# Minibinder Design Against a Cyanophyceae Response Regulator

The target was a response regulator from Cyanophyceae.

Target sequence: MAVRSSLSGLRVLLVDDDVDSGEFLTLGLELYRIEVHFVRSAREALEAFVRLRPDILISDIAMPGEDGYSLIRKITQLEASQTRTTPAIAVTALPDDRWKALSMGYDAFLRKPIDLKVLIDTIAELAVHSRLSA

Starting binder sequence: GEEEGEEGEEEKEEKELEEKIELLEKYREMAAYLSDFKKKNPEKAELVDFIKKILFLIAKGALPDPLESFAKISKKILKQ

Co-folded model of the target and the binder:
Amino acid sequence: MAVRSSLSGLRVLLVDDDVDSGEFLTLGLELYRIEVHFVRSAREALEAFVRLRPDILISDIAMPGEDGYSLIRKITQLEASQTRTTPAIAVTALPDDRWKALSMGYDAFLRKPIDLKVLIDTIAELAVHSRLSA
Amino acid sequence: GEEEGEEGEEEKEEKELEEKIELLEKYREMAAYLSDFKKKNPEKAELVDFIKKILFLIAKGALPDPLESFAKISKKILKQ
Repeated sequence: MAVRSSLSGLRVLLVDDDVDSGEFLTLGLELYRIEVHFVRSAREALEAFVRLRPDILISDIAMPGEDGYSLIRKITQLEASQTRTTPAIAVTALPDDRWKALSMGYDAFLRKPIDLKVLIDTIAELAVHSRLSA
Repeated sequence: GEEEGEEGEEEKEEKELEEKIELLEKYREMAAYLSDFKKKNPEKAELVDFIKKILFLIAKGALPDPLESFAKISKKILKQ
């Protein structure tokens, strides 16, 4: 599958308080020519979301302070008056939060440590569905 | 014809991408090791953070000669 060319120029907002995880994912996504904006908190993510208007959100759930559930709730509120929704991927090391993440507004759920190929396949799937919905 | 050349070039790119992914997995292992070392040796935290920054730049391909660049940067820091 020629996934690399289909994802080139896609803009991802990546939210994770763990620098190691964020840097690994940034490097991995950039191999596919994805533009990555990495922030370390929900507050920074909300600010970046409004300013950058990413194509996909990827967020850790278990973050100090505001968690990924608080973040997705606020993004959903921001998008309530819009015709477009931003696909969102939840990531976490915690077991079995999948149903909660999906019910709160995430479109996909991945466990840490993140398998880069699985993440890329998930991004590609969500990008296709977003374009068909538009 | 031209399509055969394009398919061969895409297969080369896919192979190169897989090799880079493998290198990134080694990067992840090294970064995790350094983070664990930092937890066990907090007095060396600034040195570990510097080494991790250099590792990140090497993995990103930002340094044209990783060994030469690492040596030059290390000399500057040791002289501070």

All structures and binding outcomes were predicted by computation, and none was measured.

## Design 1: R28L

The R28L substitution was predicted to leave the binder far less able to bind than the starting sequence, which served as the reference. In binder helix 1, Arg28 lay against target Phe24 and hydrogen-bonded to the backbone of target Ile114, in a loop. A leucine side chain cannot form that bond, but the variant could not be placed reliably, so the cause remained uncertain.

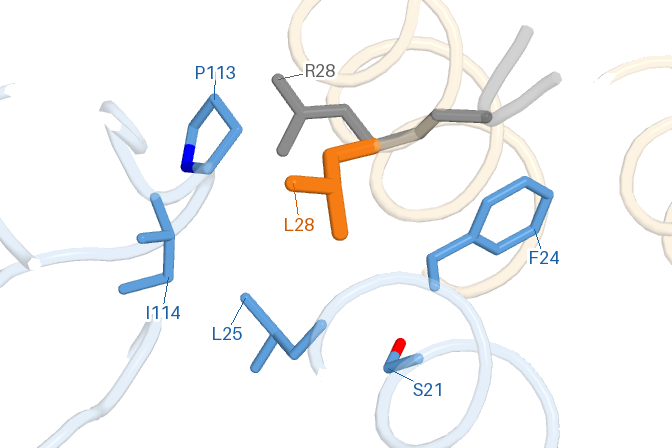
R28L, with the old side chain in gray, the new one in orange, and target residues including Phe24 and Ile114 in blue. Only one of the repeated predictions is pictured each time, with dashes for its possible hydrogen bonds; the text goes by what most predictions agree on, which may be fewer bonds.

## Design 2: L24Y and E25N

Against the reference, L24Y with E25N gave a much poorer predicted binder. Binder Leu24 had touched target Leu27 and Leu31. Tyrosine left Leu31, reached target Phe24, Gly28 and Leu116, and hydrogen-bonded to the Phe24 backbone. Binder Asn25 lost glutamate's contact with Phe24, and polar links to target Glu23 and Glu30 also disappeared. The larger ring may have shifted the binder, although neither substitution was tested alone.

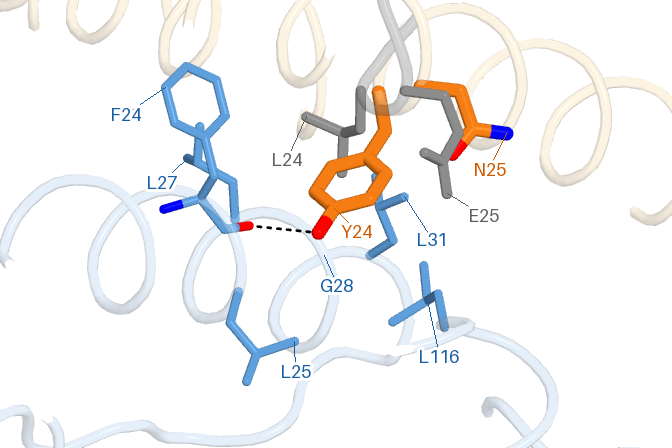
L24Y and E25N beside target Phe24, Leu27, Gly28, Leu31 and Leu116.

## Design 3: K52L

The computed interface for K52L was far worse than that of the reference. Lys52, in binder helix 2, had formed a salt bridge with target Asp20, which leucine only grazed. The bridge from binder Lys60 to target Glu30 was also lost. A hydrocarbon side chain was probably a poor partner for the charged aspartate.

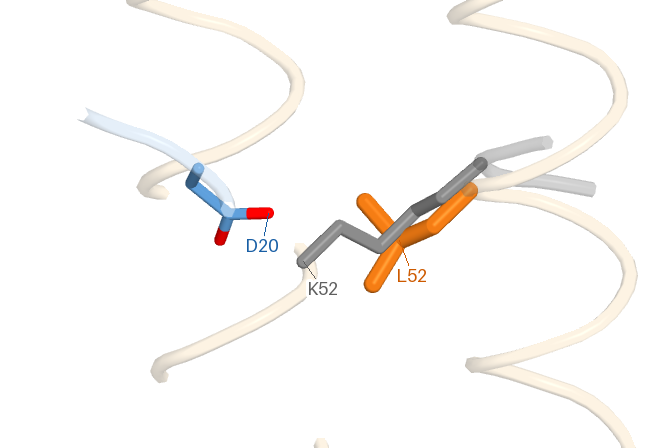
K52L beside target Asp20.

## Design 4: R28W

Modelling classed R28W as strongly affinity-reducing. Tryptophan kept the contact with target Phe24 and added target Asp20 and Ser21, but lost the hydrogen bond to Ile114. The extra packing apparently could not replace what arginine supplied.

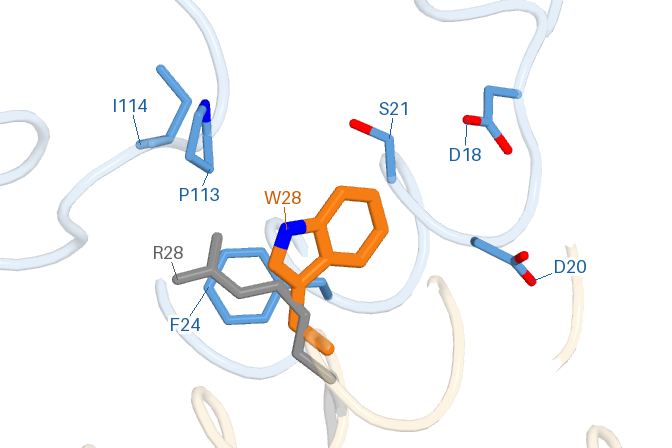
R28W with target Asp20, Ser21, Phe24 and Ile114.

## Design 5: L17F and L24F

With L17F and L24F, predicted affinity fell sharply. Binder Phe17 kept leucine's partners, target Arg4, Leu31 and Tyr32. The ring at binder position 24 added target Phe24, Gly28 and Leu116, while binder Tyr27, one helical turn away, lost its hold on target Glu23, Phe24 and Leu27. As in design 2, an aromatic residue here may have disturbed its neighbour, though the paired substitution left this unproven.

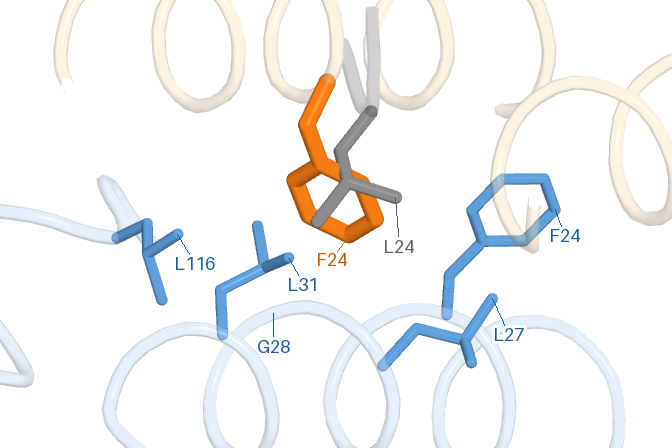
L24F among target Phe24, Leu27, Gly28, Leu31 and Leu116.

## Design 6: R28Y

The R28Y variant was expected to bind far less well than the reference. Like tryptophan, tyrosine rested on target Asp20, Ser21 and Phe24 without bonding to Ile114. Binder Lys60 also lost its salt bridge. Both rings seemed poor substitutes for a long, flexible hydrogen-bond donor.

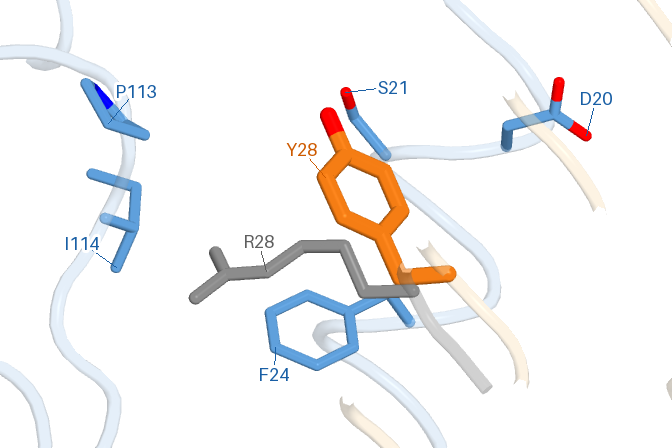
R28Y with target Asp20, Ser21, Phe24 and Ile114.

## Design 7: R28Q and K60Q

Together, R28Q and K60Q were predicted to make a much poorer binder. Binder Gln28 preserved the contact with target Phe24 and the bond to Ile114, and added Pro113. Binder Gln60 still touched target Leu27 but could not form lysine's salt bridge with Glu30. Keeping the backbone bond was therefore not enough. Removing two positive charges near an acidic target helix may have been costly.

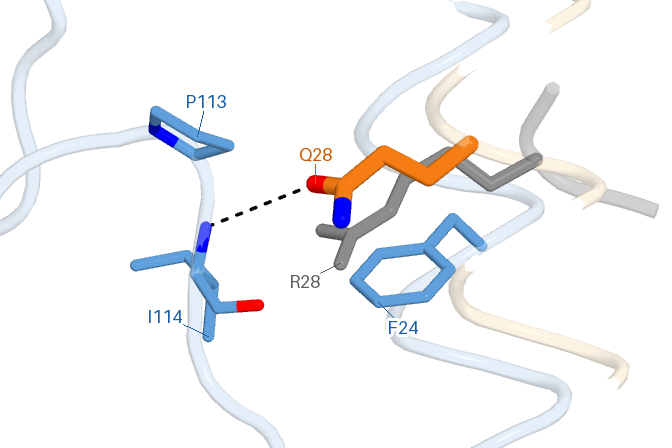
R28Q beside target Phe24, Pro113 and Ile114.

## Design 8: Y27R and R28I

For Y27R with R28I, the modelled interface was far worse than that of the reference. Binder Tyr27 had hydrogen-bonded to target Glu23 and covered target Phe24 and Leu27, while binder Arg28 reached the Ile114 backbone. No dependable arrangement of the new complex emerged, so its contacts could not explain the result.

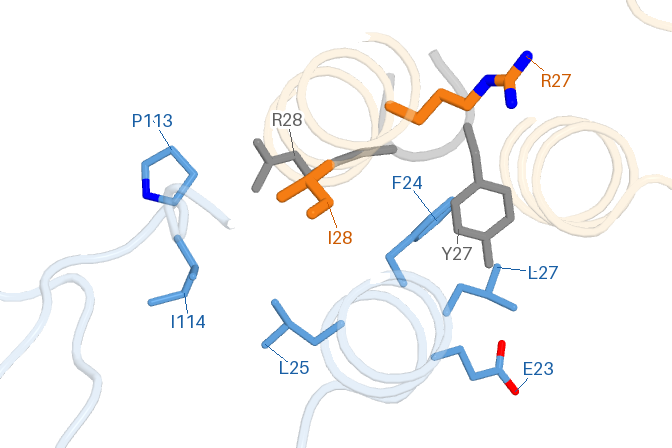
Y27R and R28I with target Glu23, Phe24, Leu27 and Ile114.

## Design 9: K20D and K52R

The combination of K20D and K52R was computed to be strongly affinity-reducing. Aspartate removed the binder's positive charge near target Arg4 while still touching Leu31, and binder Arg52 retained the salt bridge with target Asp20. Both looked chemically reasonable, but binder Ser35 lost its hydrogen bond to that same target aspartate. The bulkier arginine may have interfered, although the contacts did not clearly account for so large a decline.

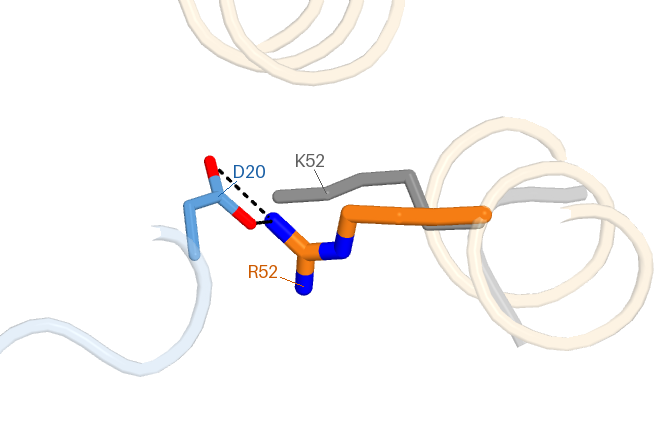
K52R beside target Asp20.

## Design 10: P66E

Predicted affinity rose with P66E, and this design became the reference. Neither proline nor glutamate at this position in binder helix 3 made a lasting contact with the target, so the contacts offered no explanation. Proline lacks the backbone hydrogen used in helical bonding, and replacing it may have helped the binder's own fold.

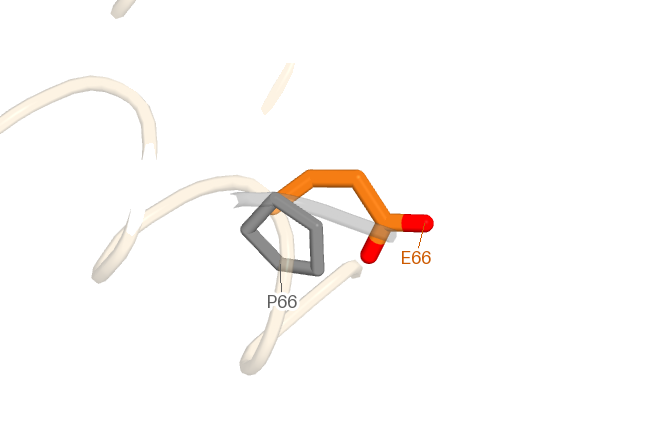
P66E, with the old binder overlaid on the new pose and no target residue near enough to draw.

## Design 11: A31V and A62G

Adding A31V and A62G was predicted to leave the binder better able to bind, and both joined P66E in the reference. In binder helix 1, Ala31 had only brushed target Asp20, whereas valine settled against it. Binder position 62, in a loop, had no regular target partner before or after. Valine may have filled a small gap, but its effect could not be separated from that of glycine. The gain came although binder Ile21 and Glu25 lost some packing and binder Tyr27 lost its bond to target Glu23.

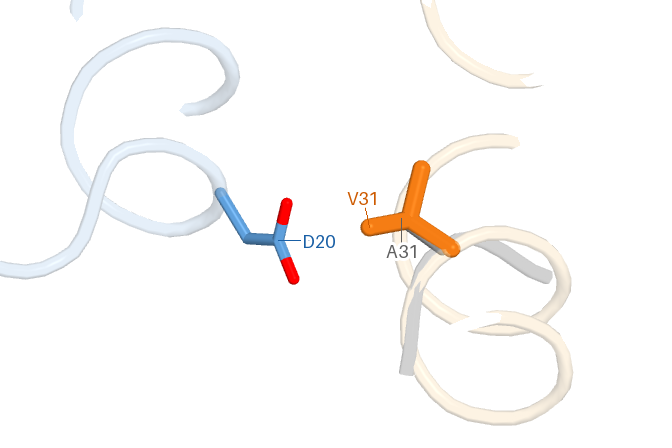
A31V beside target Asp20.

## Design 12: F56W

Against the new reference, F56W left predicted binding about the same and was not retained. Both rings at this site in binder helix 2 lay against target Glu23 and Leu27. There appeared to be room for tryptophan, but its larger surface found no new partner.

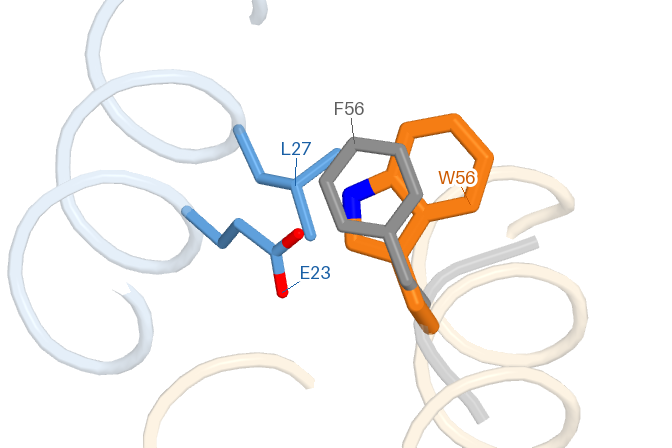
F56W with target Glu23 and Leu27.

## Design 13: E18Q

The computed interface for E18Q roughly matched that of the reference, which was kept. In that reference, Glu18 of binder helix 1 formed a salt bridge with target Lys117. Glutamine made a hydrogen bond instead, while binder Ile21 lost touch with the lysine. A neutral polar partner thus seemed sufficient.

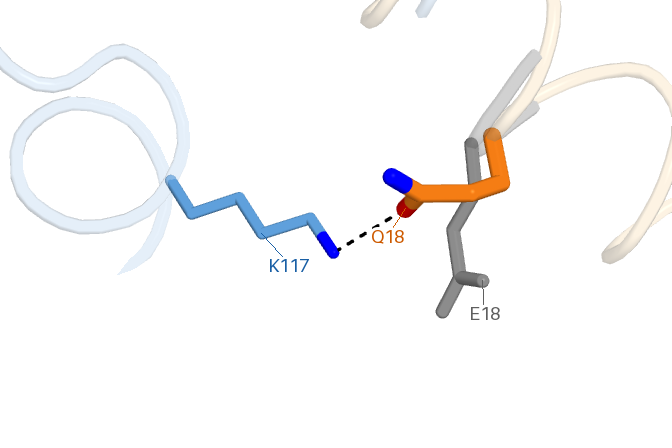
E18Q beside target Lys117.

## Design 14: E18S and L24M

Modelling classed E18S with L24M as affinity-reducing. Binder Ser18, probably too short, no longer engaged target Lys117. Binder Met24 kept the reference's contacts with target Phe24 and Leu27 but lost Leu31. Either loss, or both, could have caused the decline.

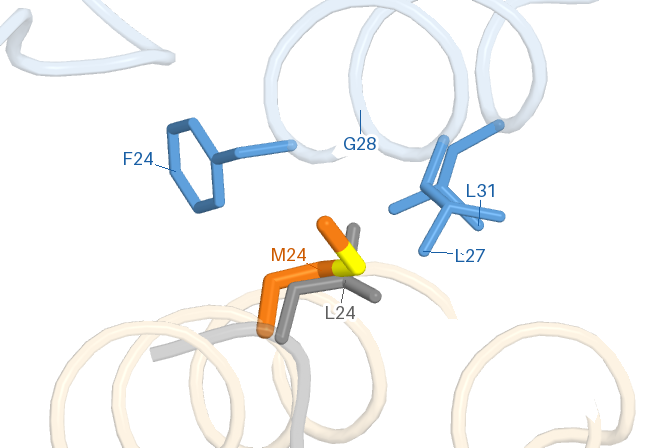
L24M among target Phe24, Leu27, Gly28 and Leu31.

## Design 15: R28Q

With R28Q alone, predicted affinity dropped far below that of the reference. Glutamine still touched target Phe24 but this time missed the Ile114 backbone, and binder Leu24 lost contact with Phe24. Because binder Lys60 was unchanged, this design isolated the cost of replacing Arg28. Arginine's length and charge probably both mattered.

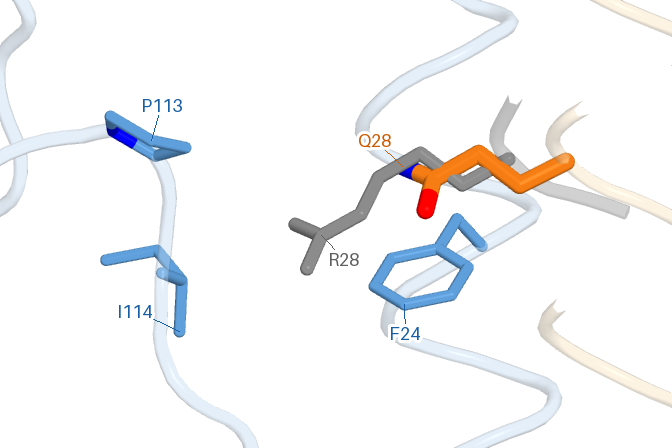
R28Q with target Phe24, Pro113 and Ile114.

## Design 16: E25R and Y27W

The variant carrying E25R and Y27W was expected to bind less well, so the reference stood. Binder Glu25 had made only glancing contact with target Phe24, and arginine found no stable partner. Binder Trp27 kept tyrosine's contacts with target Phe24 and Leu27 and added Glu23. These contacts did not explain the decline or show which substitution caused it.

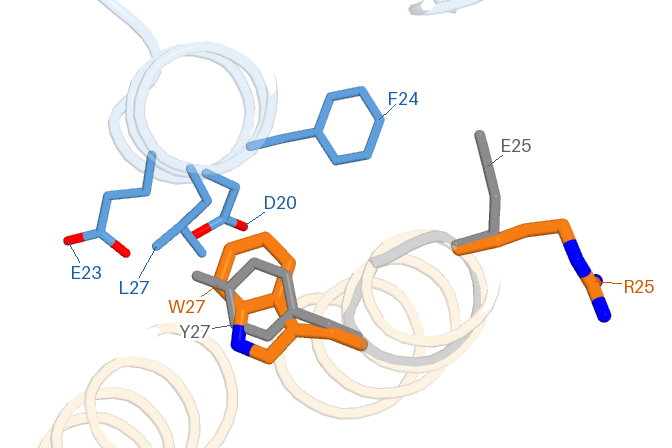
E25R and Y27W with target Asp20, Glu23, Phe24 and Leu27.

## The final design and the target's preferences

Design 11, carrying A31V, A62G and P66E, was the best overall. It was predicted to bind far better than the starting sequence, and its interface was modelled with confidence.

Final binder sequence: GEEEGEEGEEEKEEKELEEKIELLEKYREMVAYLSDFKKKNPEKAELVDFIKKILFLIAKGGLPDELESFAKISKKILKQ

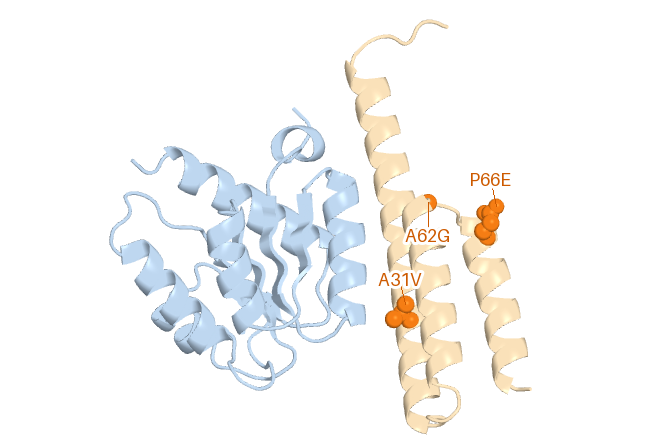
The final complex, with the target in pale blue, the binder in pale orange, and side chains that differ from the start as orange spheres.

The predictions favored a hydrophobic centre, with binder Leu17, Leu24, Tyr27 and Phe56 together covering target Phe24, Leu27, Leu31 and Tyr32. Their clearest preference was for binder Arg28, which spanned target Phe24 and the Ile114 backbone. Every design that replaced it fared far worse.

Around this centre, they favored complementary polar groups: binder Lys52 and Ser35 at target Asp20, binder Lys60 at target Glu30, and binder Glu18 or Gln18 at target Lys117. Elsewhere in the binder, they preferred Glu66 and the pair Val31 and Gly62, and accepted tryptophan at position 56.

The predictions argued against replacing binder Arg28 or putting leucine in place of Lys52. Less certainly, since the evidence came from paired substitutions, they disfavored rings or methionine at binder position 24 and changes to Tyr27. Larger side chains often touched more of the target without improving predicted binding, so preserving the existing fit was usually the better choice.